The target is the bacterial PTS glucose transporter subunit IIA, which relays a phosphoryl group during glucose uptake. The site combines helix, loop and strand residues, with hydrophobic side chains among polar and charged ones.

Target sequence: MFGLFSKPNESVCSPVDGTCIPMEEVKDEVFSSKMLGDGFAVVPSSGTVCAPIDGELTMLAETCHAFGMRTKSGKELLVHIGLDTVALNGEGFKVLSEQGKKVKAGDPIVEFDQKLMADKKIDTTTMVILTAGFSAPELSAFYQKQVKAGQALIQ

Starting binder, a 119-residue nanobody: EVQLVESGGGLVQPGGSLTLSCAASGFIFSIAGMAWYRQAPGKKRELVAGIRPNGSLIYMDSVKGRFTISRDNAKNSVYLQMNSLRAEDTAVYYCAALPYVRGGYRFYWGQGTLVTVSS

Co-folded model of the target and the binder:
Amino acid sequence: MFGLFSKPNESVCSPVDGTCIPMEEVKDEVFSSKMLGDGFAVVPSSGTVCAPIDGELTMLAETCHAFGMRTKSGKELLVHIGLDTVALNGEGFKVLSEQGKKVKAGDPIVEFDQKLMADKKIDTTTMVILTAGFSAPELSAFYQKQVKAGQALIQ
Amino acid sequence: EVQLVESGGGLVQPGGSLTLSCAASGFIFSIAGMAWYRQAPGKKRELVAGIRPNGSLIYMDSVKGRFTISRDNAKNSVYLQMNSLRAEDTAVYYCAALPYVRGGYRFYWGQGTLVTVSS
Repeated sequence: MFGLFSKPNESVCSPVDGTCIPMEEVKDEVFSSKMLGDGFAVVPSSGTVCAPIDGELTMLAETCHAFGMRTKSGKELLVHIGLDTVALNGEGFKVLSEQGKKVKAGDPIVEFDQKLMADKKIDTTTMVILTAGFSAPELSAFYQKQVKAGQALIQ
Repeated sequence: EVQLVESGGGLVQPGGSLTLSCAASGFIFSIAGMAWYRQAPGKKRELVAGIRPNGSLIYMDSVKGRFTISRDNAKNSVYLQMNSLRAEDTAVYYCAALPYVRGGYRFYWGQGTLVTVSS
């Protein structure tokens, strides 16, 4: 009987094509300490950053380097694109969605200019930080593996 | 100006207990992340325990069940209760604050307090 009206997809997907790595391997102590939350990171192989879960875009940073989401069940996460990228003040980012919009996992949210980031020697490692409502998720299944934007990594 | 003043370190025998305290000022304490780090000679500084900005707790695996972090917002203080101390817990312990400032979170550090676990 249940099933047809099951909760929205709560799988957390990769936001970008690349190599999945543990948060502990991110070269920034704010993230690698997990003091902002548990999560994973992806070293990108492409420049389109997508929603990692179904839900609402609750925040899109003015500098476009980060966005926040809330699911229908009230879970929250933050996607942070690159290290020290707030300092770019929006340079190299293109917004593909808008704050307040309901989106599905895999929908494009922000695109970054890969050549510009490489020219500036910017680390584009993208972090997914599970900020509220997640319970002890198993994260390790995809570490050191290639992943695609929209591919489910956390069930 | 952010200030963090640690106290409570000292010499203790294996199996003993200590309580570390950190008095904080210069930021909105109740909404900041607060943590204890430690650095043993010749090793990298490592997170021991933390209270995240959202209020959830984090502990390194080797201290789970032995150490407890807590916070008293009325006194702007964070504590580390350390029980069942071992020789490998010997280190300088640093209080760290993680307030939201200038578009992001940034660590601020105390001067440290030495904990020596030795018979």

Numbering is sequential along each chain, with no antibody scheme applied. Every structure and binding verdict here comes from computation, not from experiment.

## Serine at 52

Arg52, in the binder's CDR2, hydrogen-bonds to the backbone of target Lys34 and rests against Met35 and Gly37. Can R52S be regarded as beneficial for engaging the target?

No, it is predicted to be highly detrimental. No reliable pose emerges, perhaps because serine is too short to reach that backbone.

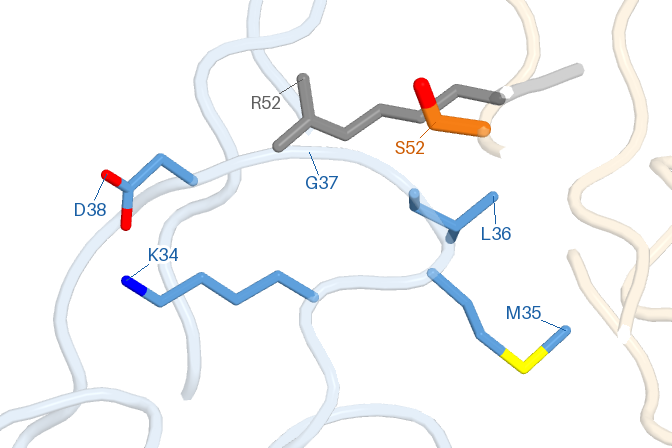
R52S near target Lys34, Met35 and Gly37, with the old side chain gray, the new one orange and target residues blue. Each close-up shows one of several predicted models, with close polar atoms joined by dashes; some don't hold up in repeat predictions, and the text doesn't count them.

## Aspartate at 35

Ala35, in CDR1, touches target Met35. Does A35D gain or lose affinity compared with the running best, still the starting design?

It loses a great deal of predicted affinity. The binder cannot be placed with confidence, plausibly because burying a charge against methionine is costly.

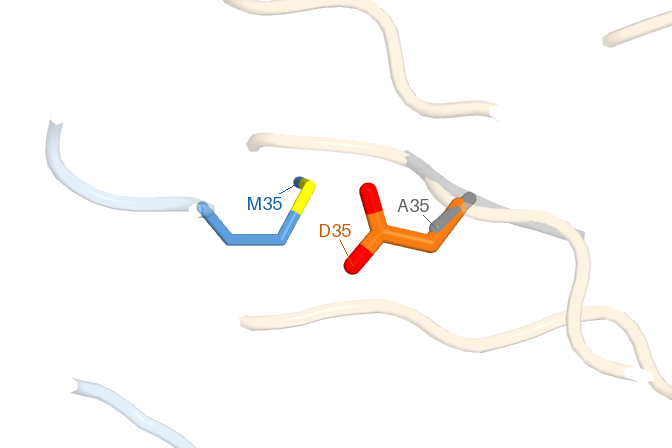
A35D, laid onto the earlier pose, beside target Met35.

## Aspartate at 52

R52D reverses the charge of the residue that bonds to target Lys34. What is its effect on binding?

Negative, and strongly so in the prediction. The pose becomes uncertain. Aspartate might seem suited to a nearby lysine, but the original bond is to backbone, and aspartate cannot donate it.

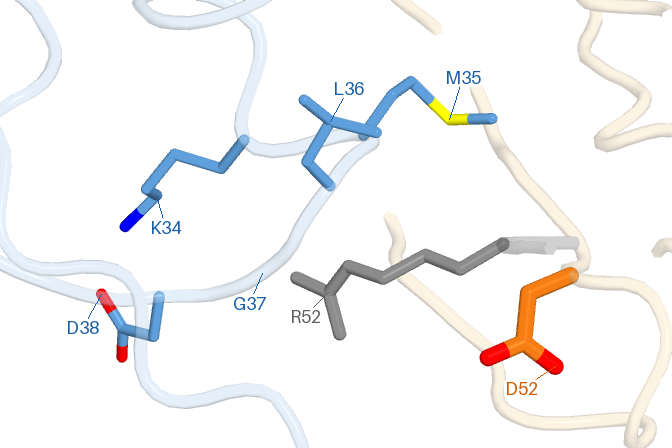
R52D, laid onto the earlier pose, near target Lys34, Met35 and Asp38.

## Glutamine at 52

R52Q puts a neutral hydrogen-bond donor where arginine meets target Lys34 and Met35. Does this favour or disfavour binding?

It strongly disfavours modelled binding. No dependable pose forms, suggesting that a donor also needs arginine's reach or charge.

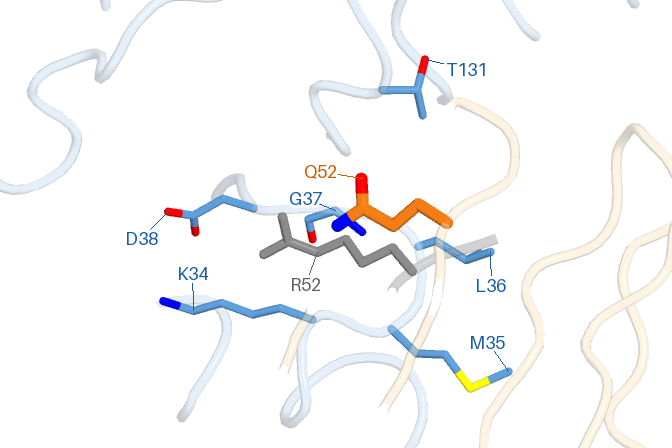
R52Q near target Lys34, Met35 and Thr131.

## Tyrosine at 58

Ile58, in CDR2, lies against target Lys34. Should we expect I58Y to boost binding?

No, expect a steep decline. The design has no convincing placement; the larger ring may not fit here.

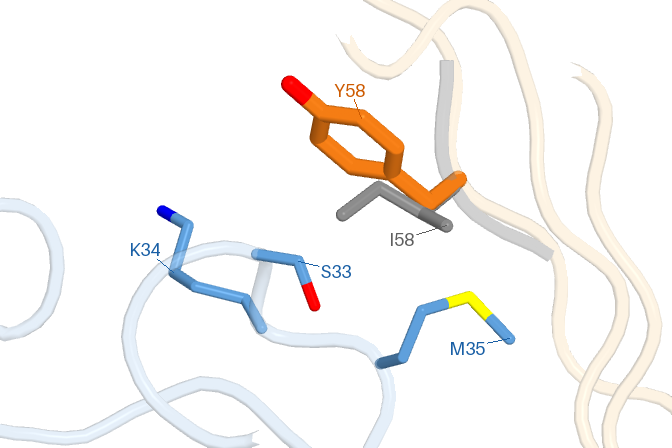
I58Y, laid onto the earlier pose, beside target Ser33, Lys34 and Met35.

## Positions 53, 98 and 107

Pro53 in CDR2 only grazes target Met35 and Leu36. In CDR3, Leu98 contacts that same pair, while Phe107 meets target Glu29, Val30 and Met35. Are P53I, L98F and F107L beneficial together?

Yes, they are predicted to be, and this design becomes the running best. Ile53 touches target Leu36 and makes a backbone-to-backbone hydrogen bond with Met35, possibly using the amide hydrogen that proline lacks. Phe98 covers target Val30 and Met35, while Leu107 keeps only Glu29. Losses elsewhere include binder Arg45's salt bridge to Glu29. This design alone cannot tell us which edit helps.

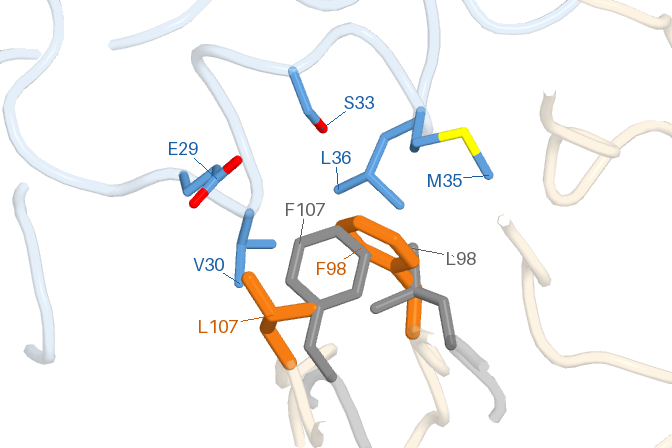
L98F and F107L near target Glu29, Val30 and Met35.

## Phenylalanine at 35

A35F enlarges the alanine touching target Met35. Does the design gain or lose affinity?

It loses heavily in the prediction, with no trustworthy pose. Since both aspartate and a hydrophobic ring fail, space here is probably tight.

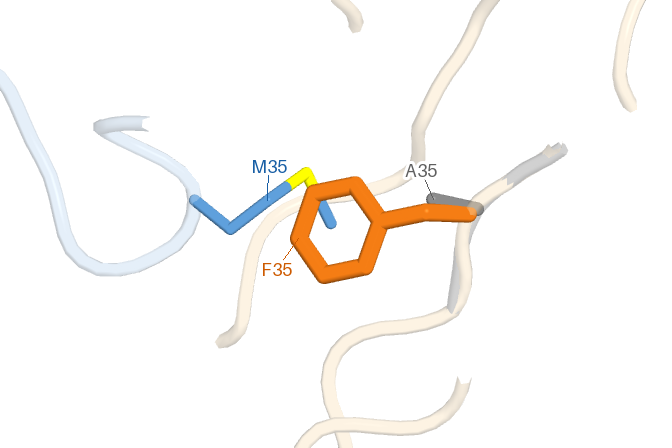
A35F, laid onto the earlier pose, beside target Met35.

## Positions 52, 54 and 98

Binder Arg52 and Asn54 bond to the backbone of target Lys34 and Thr131, respectively, and Phe98 covers target Val30 and Met35. What is the effect of R52H, N54M and F98W?

Negative, by a wide computed margin. The pose is unresolved. Losing arginine could suffice, though the edits cannot be separated.

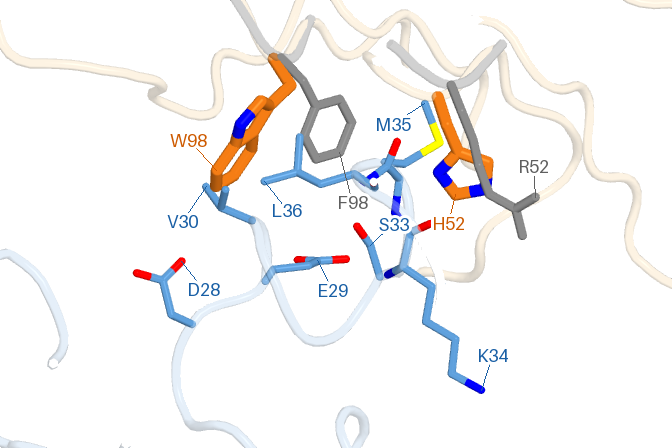
F98W and R52H, laid onto the earlier pose, near target Val30, Lys34 and Met35.

## Leucine at 52

Besides bonding to target Lys34, binder Arg52 leans on target Met35. Does R52L favour or disfavour binding?

It sharply disfavours predicted binding. No clear pose remains, so hydrophobicity apparently cannot replace the hydrogen bond.

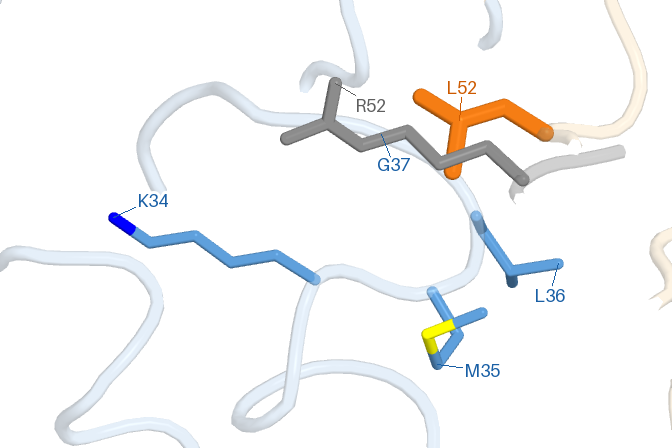
R52L beside target Lys34 and Met35.

## Positions 52, 53 and 58

Binder Arg52 and Ile53 hold the target backbone at Lys34 and Met35, while Ile58 now just brushes target Ser33 and Met35. Should we expect a boost from R52D, I53L and I58T?

No, expect a large decline. The binder again lacks a reliable placement. R52D has already done this alone, so we learn little about its companions.

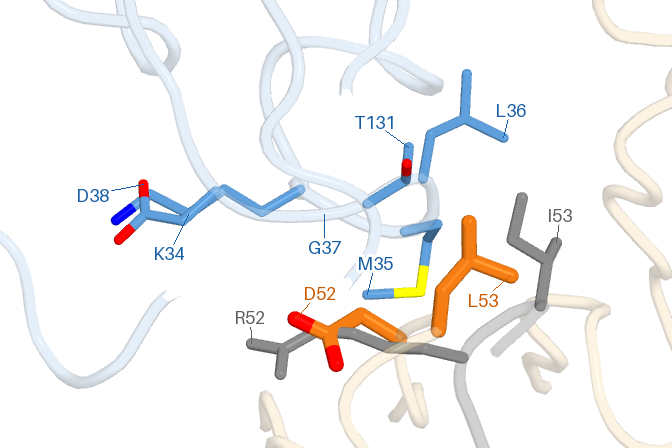
R52D and I53L near target Lys34, Met35 and Leu36.

## Leucine at 105

Tyr105, in CDR3, rests on target Leu36. Can Y105L be considered beneficial?

No, it is computed to be detrimental. Leucine still touches Leu36, but binder Ile53 no longer does. Binder Arg45 regains its salt bridge, and Tyr37 and Leu47 engage target Ser33. These mixed changes do not readily explain the decline.

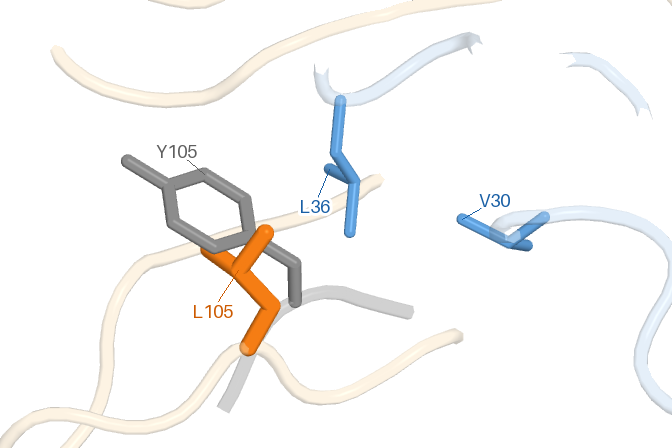
Y105L near target Val30 and Leu36.

## Phenylalanine at 107

Binder Leu107 contacts only target Glu29. Does restoring the ring with L107F gain or lose affinity?

It gains predicted affinity and is carried forward. The pose shifts, and Phe107 sits against target Val30, Phe31 and Leu36, a hydrophobic cluster that likely suits a broad ring. In the framework, Tyr37 hydrogen-bonds to target Ser33, Leu47 touches that serine, and Arg45 recovers its salt bridge. Ile53 loses contact with target Leu36.

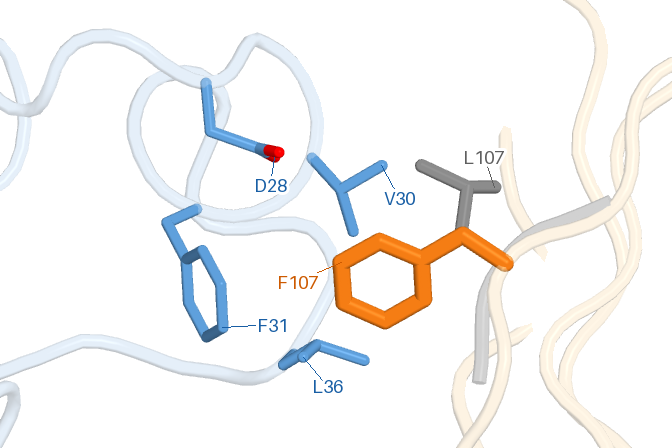
L107F near target Val30, Phe31 and Leu36, with the old binder laid onto the new pose.

## Leucine at 100

Tyr100, in CDR3, lies on target Met59. What does Y100L do to binding?

Positive, says the prediction, and the edit joins the running best. Leucine keeps the Met59 contact, and binder Arg45 now also nestles against target Glu29. A smaller nonpolar side chain may fit better, though the contacts leave the reason open.

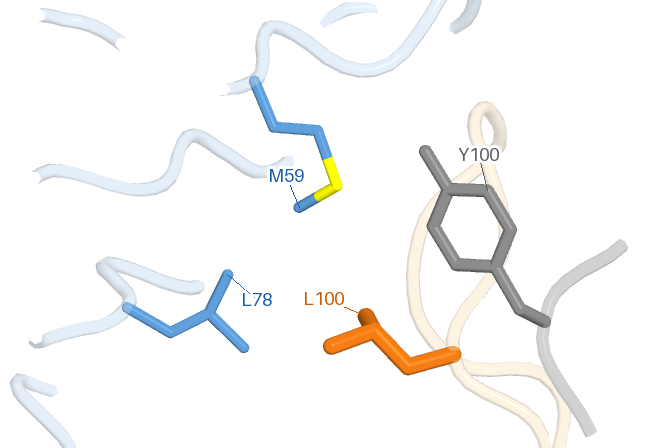
Y100L near target Met59 and Leu78.

## Leucine at 107

Binder Phe107 spans target Val30, Phe31 and Leu36. With Leu100 present, does F107L favour or disfavour binding?

It greatly disfavours modelled binding. Leucine scarcely reaches Val30. Binder Tyr105 trades target Leu78 for Phe31, and Arg102 loses its backbone bond to target Glu62. The ring seems to fill space that leucine cannot.

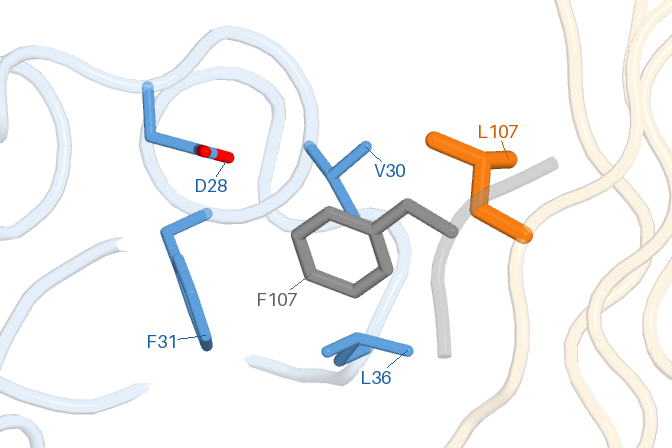
F107L near target Val30, Phe31 and Leu36.

## Positions 98, 101 and 107

Binder Phe98 and Phe107 together cover target Val30, Phe31, Met35 and Leu36; Val101 makes no lasting contact. Should we expect F98L, V101P and F107L to boost binding?

No, expect a severe drop. Leu98 keeps only target Leu36, Leu107 only Val30, and Pro101 finds no steady partner. The Arg102 backbone bond also goes. Reduced hydrophobic coverage is a likely cause, with proline's share unknown.

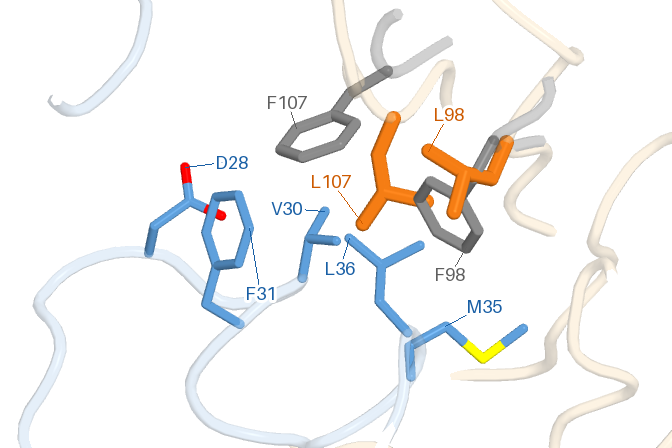
F107L and F98L near target Val30, Phe31, Met35 and Leu36.

## Leucine at 98

Binder Phe98 touches target Val30, Met35 and Leu36. Is F98L beneficial on its own?

No, it is predicted to be very detrimental. Leucine touches the same residues, but binder Arg52 and Arg102 lose their bonds to the backbone of target Met35 and Glu62. The ring may position the binder so that those bonds can form.

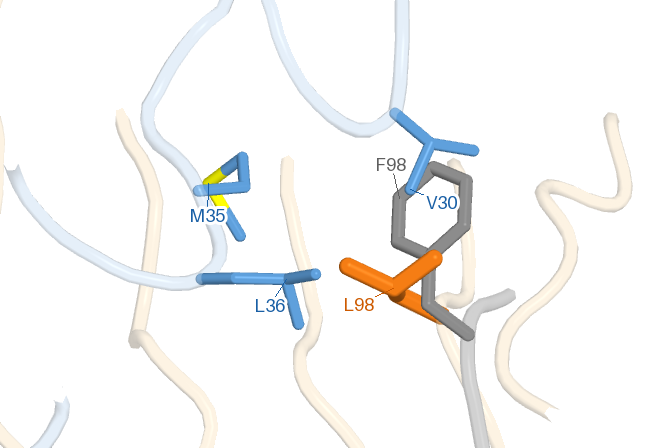
F98L beside target Val30, Met35 and Leu36.

## Isoleucine at 99

Pro99, in CDR3, has no persistent target contact. Does P99I gain or lose affinity?

It loses predicted affinity. Isoleucine makes no steady contact either, while binder Arg45 and Arg106 lose their packing against target Glu29 and Val86. Proline's rigidity may help shape the loop.

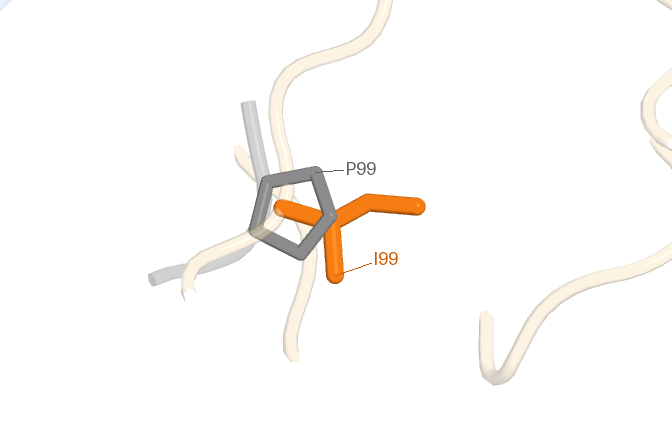
P99I, with no target residue close enough to draw.

## What this target wants

The best design overall carries P53I, L98F and Y100L. It ranks far above the start, and its predicted interface is moderately confident.

Final sequence: EVQLVESGGGLVQPGGSLTLSCAASGFIFSIAGMAWYRQAPGKKRELVAGIRINGSLIYMDSVKGRFTISRDNAKNSVYLQMNSLRAEDTAVYYCAAFPLVRGGYRFYWGQGTLVTVSS

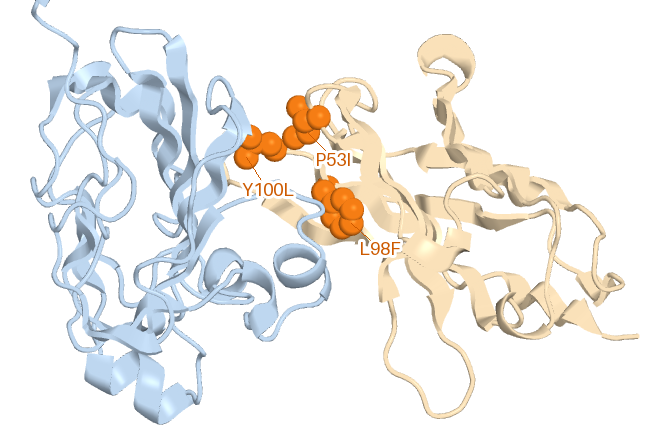
The whole final complex, with the target pale blue, the binder pale orange and side chains that differ from the start as orange spheres.

The predictions favour phenylalanines at binder positions 98 and 107, covering target Val30, Phe31, Met35 and Leu36. They favour arginine at 52, bonding to the backbone of target Lys34 and Met35, and a small alanine at 35 against that methionine.

Around this core, they prefer leucine at 100 on target Met59, tyrosine at 105 on target Leu36 and Leu78, and proline at 99. Binder Tyr37, Arg45 and Arg102 add polar links to target Ser33, Glu29 and Glu62. Ile53 is retained, but its own contribution is never isolated.

The predictions argue against replacing Arg52, adding charge or bulk at 35, putting tyrosine at 58, or shrinking either core phenylalanine to leucine.